Mutating a minibinder against a Cellulophaga nuclease family protein

Our target is a PD-(D/E)XK nuclease family protein from Cellulophaga, possibly a single domain of it.

Here is the target sequence: MNLPSFFEDDSKKINFKEAVDFYMSWTISCADKKYKNANKKVYNCARSILAKLLYFEHANGLSFSNIEVKKRFKNIDLWIELTVNEQEYALIIENKIDAKVHKDQLTQYQKIVEKHYNNKPQIIIEYVLLCPIPDLCKKNNSLHIATDFNYLSLKDISDVLKLKKTENQLFDEFWFNWIMKGK

And here is the 64-residue minibinder we start from: MKLTFEFQGKTVTFEITPDNPFQALFDFFDFFAENITDDEEILEELNDILAKLFQAVKEFLESQ

Computed backbone of the complex, before any changes:
Amino acid sequence: MNLPSFFEDDSKKINFKEAVDFYMSWTISCADKKYKNANKKVYNCARSILAKLLYFEHANGLSFSNIEVKKRFKNIDLWIELTVNEQEYALIIENKIDAKVHKDQLTQYQKIVEKHYNNKPQIIIEYVLLCPIPDLCKKNNSLHIATDFNYLSLKDISDVLKLKKTENQLFDEFWFNWIMKGK
Amino acid sequence: MKLTFEFQGKTVTFEITPDNPFQALFDFFDFFAENITDDEEILEELNDILAKLFQAVKEFLESQ
């Protein structure tokens, strides 16, 4: 089985934020156990990244399956549903590239997500405020303290990666050449 | 293939090559980060270039 397709989900009018969302969506999807043998290096790297996004210390002993990524669902940038070792999870990611993160916006998103899962009390919901340009998001770090969103930069996420290449050009150019070697 | 755009009165060029067609996209990401601004008209110009470059990379890969 091949890795998931990257371009089947893109739109013709993509901006920088949406390009980052496409890479995150693709990377998260690569962690699904059905892709274990498609590219083992990408699979293991993607598992480490997804474990970090879900606030696990490492991916050891975790099985990720049934990954479904919804982009811009109910105005939330990335809404991921998955199974981790038979436990249902929702991972909610807000991608911010500007200097402003409003506390009221994050609180509203939490209410939307909680209402959506009102009939699923067993689901575990994790919230990430993703910052692809770290210097811009440092100004807003204090604004999310009163919500369940925790701040992560792309650099913070990339620090879980032990490899320097996977021999998949799409993965390597984003994570190793741009994020790890860039600014 | 070279793509040339006008940005703020100057020209900027990105090259899509068979060896690494994604390099042009990440060259633009660096350019975007260097020129990021609160001026919404300038930000819209940057995003318009990105959209055209992203589509060009997609079409290049699909033609191979």

Every structure and every verdict on binding here is computed rather than measured.

We begin with F29Y in the binder's first helix and L50I in its second. Against the target, this variant is predicted to perform worse than the starting design. Neither sequence settles into a reliable complex, so contacts cannot tell us why. We keep the start.

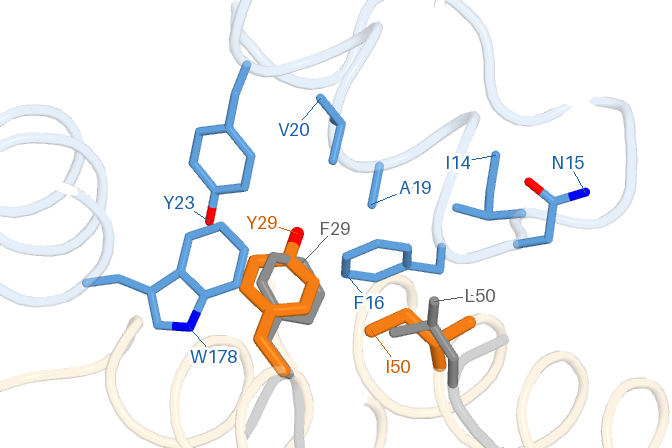
F29Y and L50I near target Phe16, Ala19 and Trp178, with old side chains in gray, new ones in orange and target residues in blue. Each close-up shows one of several predicted models, with close polar atoms joined by dashes; the description keeps to bonds found in a majority of the models.

If the binder undergoes Q23K and A51S, one in each helix, its complex is predicted to form more readily. We now have a credible arrangement: Ser51 hydrogen-bonds to the backbone of target Ile14, which an alanine side chain cannot do, and Lys23 grazes target Glu173. The hydroxyl may help position the binder, though we cannot divide the credit. We carry both forward.

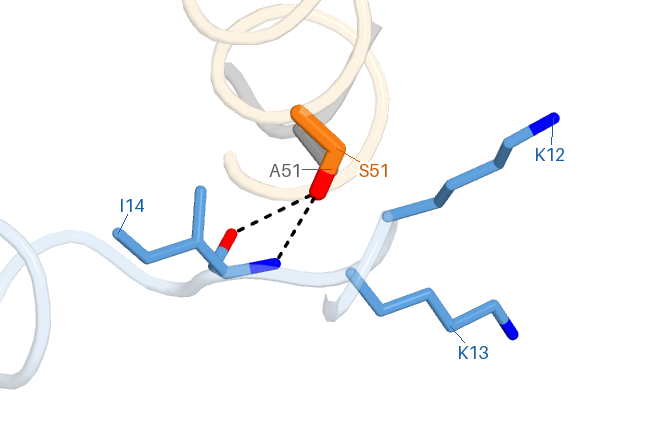
A51S beside target Lys12, Lys13 and Ile14.

The interaction made by the L43Y variant is expected to keep about the strength of the best design so far. In the second helix, Leu43 has no consistent partner, whereas tyrosine reaches target Ile97, and binder Asp48 gains a salt bridge to target Lys13. Added contacts evidently need not pay, and Leu43 stays.

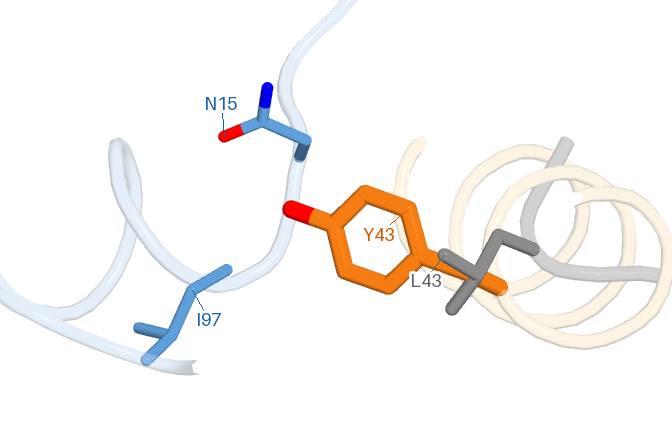
L43Y with target Asn15 and Ile97.

L61V, near the end of the second helix, leaves us with a stronger predicted binder. Leucine rests against target Phe7, while the shorter valine has no steady contact in this model. The contacts do not explain the gain, but we keep Val61.

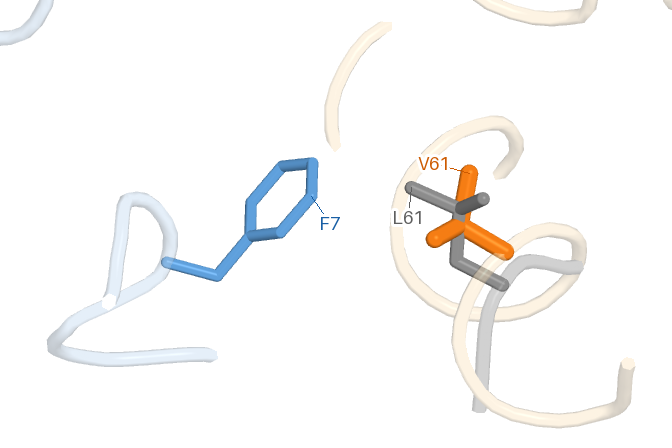
L61V near target Phe7.

Next, F32M and F54I together come out far worse in the prediction than the best design so far. Phe32, in the first helix, lies against target Phe16 and Ile133; Phe54, in the second, meets target Phe6, Phe7, Ile14 and Phe22. With both rings replaced, the model no longer places the binder reliably. Either may supply a broad hydrophobic face that its replacement cannot match, so both stay.

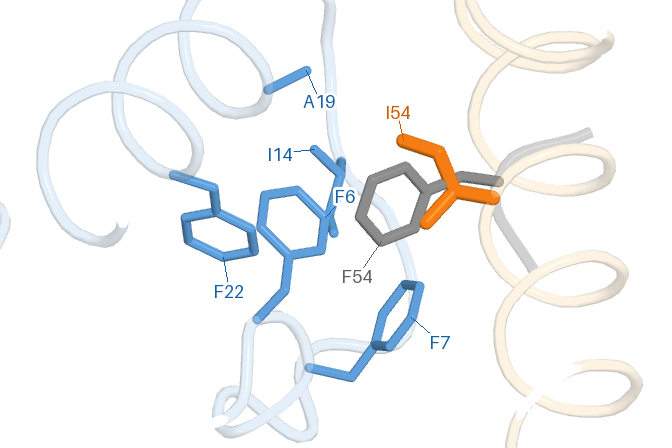
F54I among target Phe6, Phe7, Ile14, Ala19 and Phe22.

The loop mutations N20L and I36S are predicted to be unfavorable for binding. Asn20 touches target Gln169 and hydrogen-bonds to target Glu173; leucine still touches the glutamate but cannot make that bond. Ser36 retains isoleucine's contact with target Leu136. The lost hydrogen bond is a plausible cost, though not an isolated one, and we drop the pair.

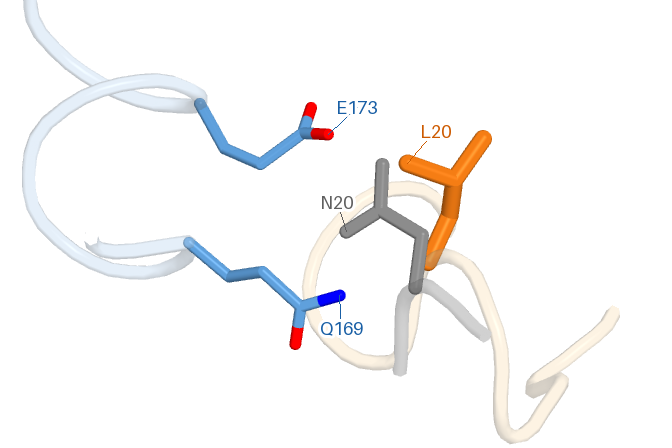
N20L beside target Gln169 and Glu173.

The variant with F22Y and D30A, both in the first helix, is predicted to outperform the best design so far. Binder Tyr22 keeps phenylalanine's contacts with target Phe7, Gln169 and Leu170, while Glu173 loses that contact and packs against binder Lys23. Ala30 gives up aspartate's hydrogen bond to target Trp178 and only brushes it. Removing a negative charge near this aromatic surface might help, but the contacts give no clear answer. We adopt both.

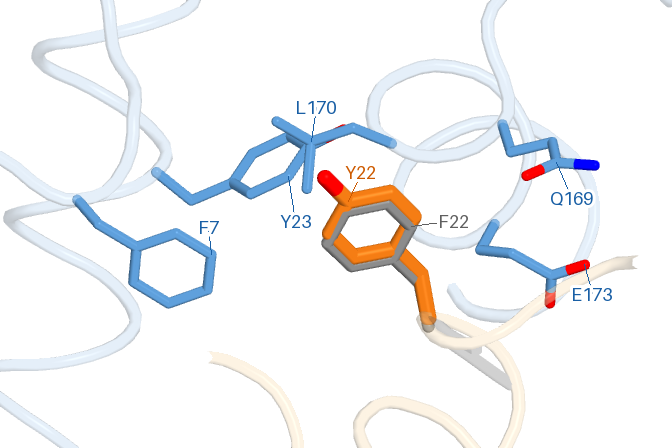
F22Y with target Phe7, Gln169, Leu170 and Glu173.

With F29L and L50M, the complex is expected to form far less readily. Binder Phe29 spans target Phe16, Ala19, Phe174 and Trp178; leucine reaches only Phe16 and Trp178. Met50 adds target Ala19 to the Asn15 and Phe16 that Leu50 touches. Elsewhere, binder Phe26 loses target Trp178, binder Phe32 loses target Ile133, and binder Glu62 approaches the like-charged target Asp9. The pair seems to disturb the wider fit, and we leave it behind.

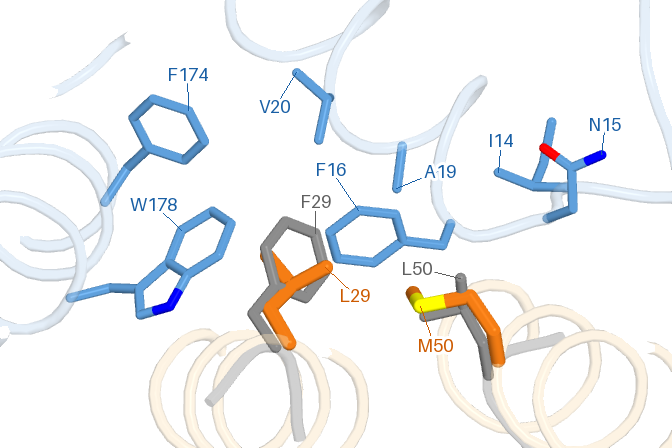
F29L and L50M near target Asn15, Phe16, Ala19, Phe174 and Trp178.

The variant carrying D19Q and K58F loses predicted strength against the best design so far. Loop residue 19 keeps its backbone hydrogen bond to target Gln169, and residue 58, in the second helix, still leans on target Phe7. Binder Lys23, however, loses target Glu173. Lysine may suit position 58 because the neighboring target loop is acidic, but that is an inference from a double mutation. Neither is kept.

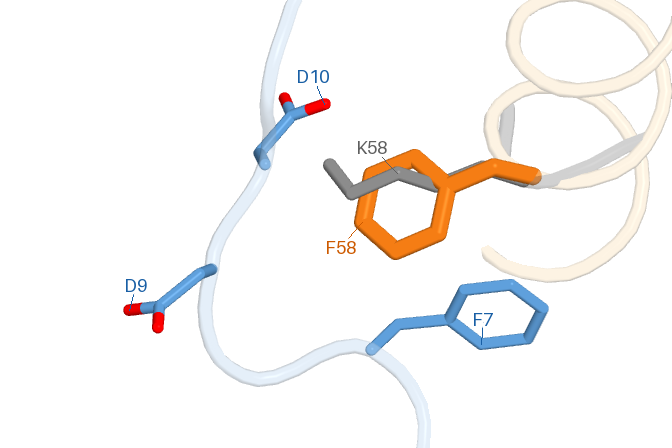
K58F near target Phe7, Asp9 and Asp10.

F32K with I36F leaves a much weaker predicted binder, with no dependable placement on the target. We lose the model in which Phe32 covers target Phe16 and Ile133 and Ile36 touches target Ile133 and Leu136. A charge probably suits this greasy patch poorly, and the new ring may crowd it. We discard both.

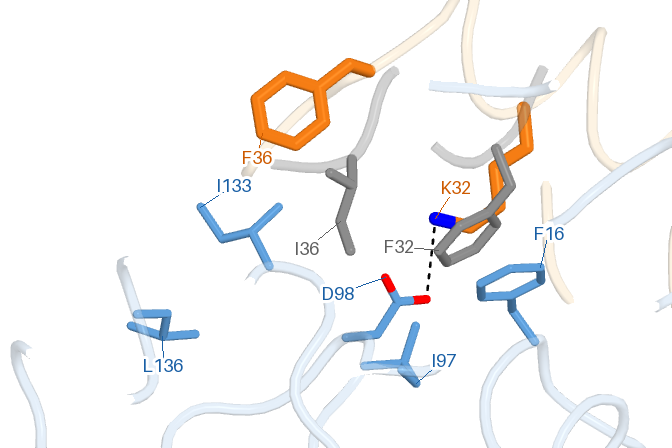
F32K and I36F near target Phe16, Ile133 and Leu136.

F29R, on its own, compares far worse with the best design so far in the prediction. Arginine still touches target Phe16 and Trp178, and even hydrogen-bonds to the backbone of target Lys183. But it loses target Ala19 and Phe174, as leucine did, and binder Phe32 again leaves target Ile133. I infer that this hydrophobic site favors phenylalanine's flat, nonpolar ring, which we retain.

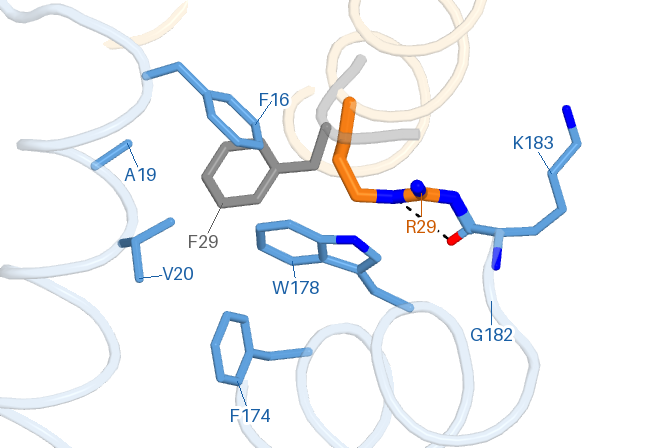
F29R with target Phe16, Ala19, Phe174, Trp178 and Lys183.

P21N and F26Y, in the first helix, are together unfavorable for predicted binding. Asn21 makes a backbone hydrogen bond to target Gln169, which proline only grazes. But where Phe26 contacts target Tyr23, Glu173, Phe174 and Trp178, tyrosine keeps just Glu173 and Trp178, and binder Lys23 loses the glutamate. The larger side chain may fit awkwardly, or proline may help shape the helix start. We keep neither.

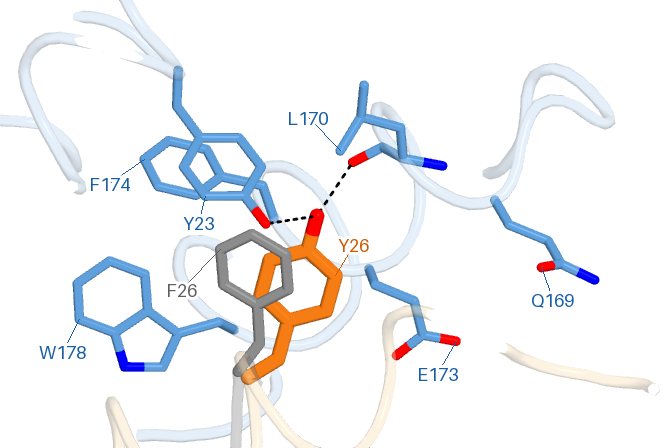
F26Y near target Tyr23, Glu173, Phe174 and Trp178.

The variant pairing Y22M with F26Y is predicted to perform far worse than the best design so far. Met22 touches the same target residues as tyrosine: Phe7, Gln169 and Leu170. Tyr26 shifts away from target Tyr23, Glu173 and Phe174, lying against Trp178 and Asn177 and bonding to the latter's backbone. That again suggests poor room for tyrosine, although losing the ring at 22 may contribute. Both are dropped.

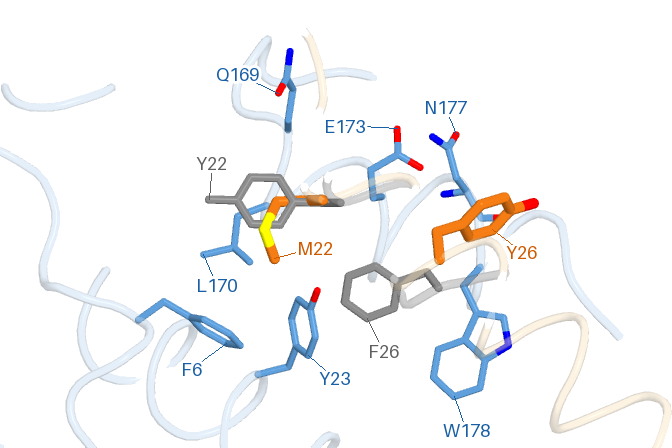
Y22M and F26Y near target Gln169, Leu170, Asn177 and Trp178.

If the binder undergoes L50F alone, its modelled complex forms less readily. Phenylalanine adds target Ile14 and Ala19 to leucine's Asn15 and Phe16, but binder Phe29 loses Ala19. The new ring seems to gain ground at its neighbor's expense, so Leu50 stays.

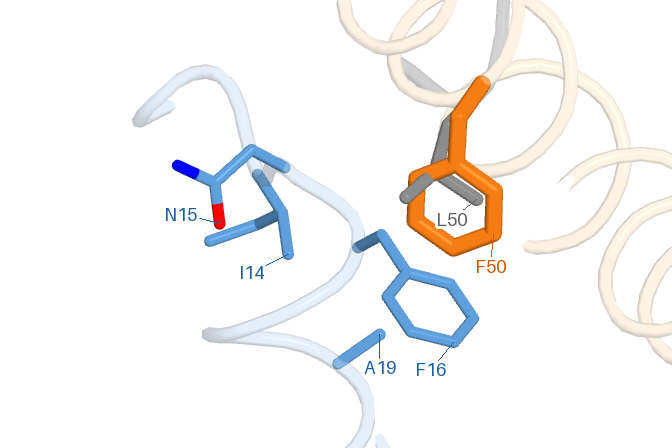
L50F with target Ile14, Asn15, Phe16 and Ala19.

Combine L50F with F54L, and the interaction loses a great deal of predicted strength against the best design so far. Phe50 again takes target Ala19 from binder Phe29. Leu54 holds only target Ile14, giving up target Phe6, Phe7 and Phe22. Since L50F alone costs less, we can attribute the extra drop to F54L, probably through lost aromatic packing. We keep neither.

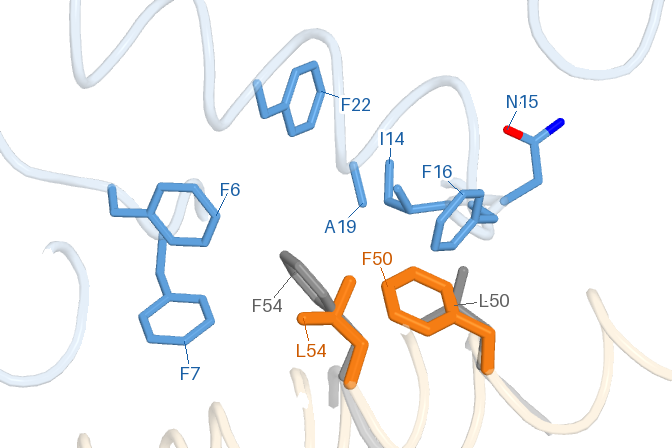
L50F and F54L among target Phe6, Phe7, Ile14, Phe16, Ala19 and Phe22.

F26W leaves the binder far weaker by prediction. Tryptophan touches exactly the target residues that phenylalanine does, Tyr23, Glu173, Phe174 and Trp178, so the contacts do not explain the drop. Excess bulk is a reasonable guess, consistent with the tyrosine variants, and we set it aside.

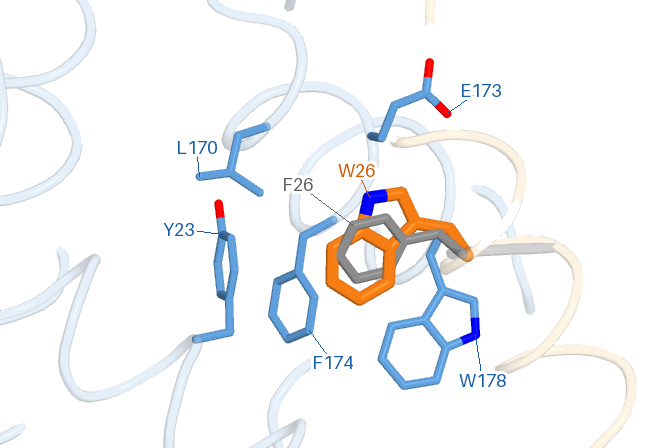
F26W with target Tyr23, Glu173, Phe174 and Trp178.

N20Y with A30M is also computed to be far worse than the best design so far. Tyr20 keeps target Gln169 but loses asparagine's hydrogen bond and packing with target Glu173. Met30 reaches further than alanine, onto target Trp178 and Gly182, while binder Phe26 loses that tryptophan and binder Lys23 loses the glutamate. The two larger side chains may displace their neighbors, and we drop them.

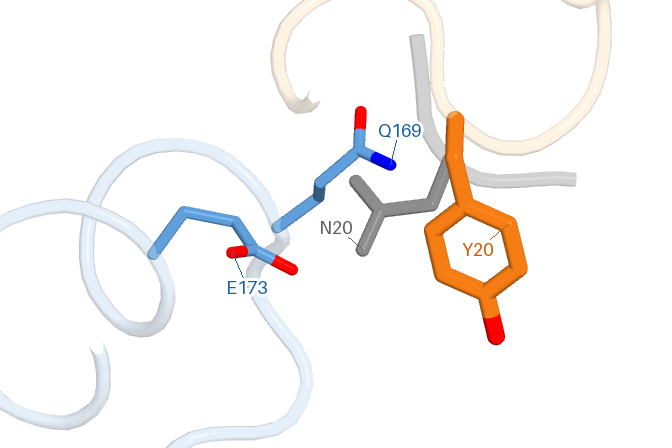
N20Y beside target Gln169 and Glu173.

F26S with E62K is predicted to be highly favorable for binding. Serine gives up phenylalanine's contacts with target Tyr23, Phe174 and Trp178, but stays against target Glu173 and hydrogen-bonds to it. At the end of the second helix, residue 62 only skims target Phe7, before and after. A small hydroxyl may relieve crowding, and lysine may suit the acidic loop following Phe7, though no salt bridge appears. We cannot separate the two, and we keep both.

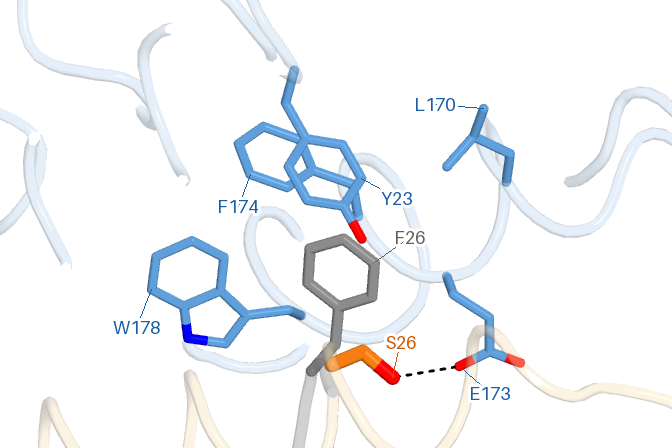
F26S near target Tyr23, Glu173, Phe174 and Trp178.

That gives us our best design overall, carrying F22Y, Q23K, F26S, D30A, A51S, L61V and E62K. It is predicted to bind far better than the start, with a confidently modelled interface in which Val61 does now touch target Phe7.

Its sequence is: MKLTFEFQGKTVTFEITPDNPYKALSDFFAFFAENITDDEEILEELNDILSKLFQAVKEFVKSQ

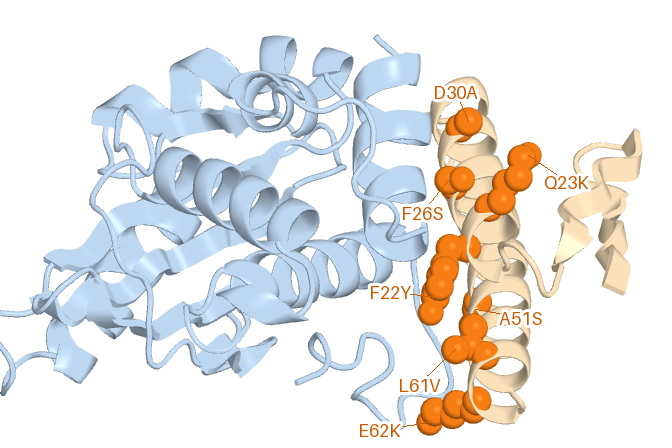
The final complex, with the target in pale blue, the binder in pale orange and side chains that differ from the start as orange spheres.

So what does this target want? The predictions favor a hydrophobic center built on binder Phe29, against target Phe16, Ala19, Tyr23, Phe174 and Trp178, and binder Phe54, against target Phe6, Phe7, Ile14 and Phe22. Leucine at 50 seems to leave Phe29 the room it needs. Binder Phe32 and Ile36 extend the nonpolar surface to target Ile133, although neither is tested alone.

Around that center, they favor well-placed polar groups. Binder Asn20 and Ser26 hydrogen-bond to target Glu173, with Tyr22 and Lys23 alongside, and Asp19 makes a backbone hydrogen bond to target Gln169. Binder Asn47, Ser51 and Lys58 bond to the target backbone at Phe16, Ile14 and Asp9, respectively. The preferred design also has small residues at 30 and 61 and lysine at 62.

The predictions argue against replacing the rings at 29, 32 and 54, putting charge into the hydrophobic center, or adding bulk at 26 and 50. On this target, they do not reward a side chain simply for touching more.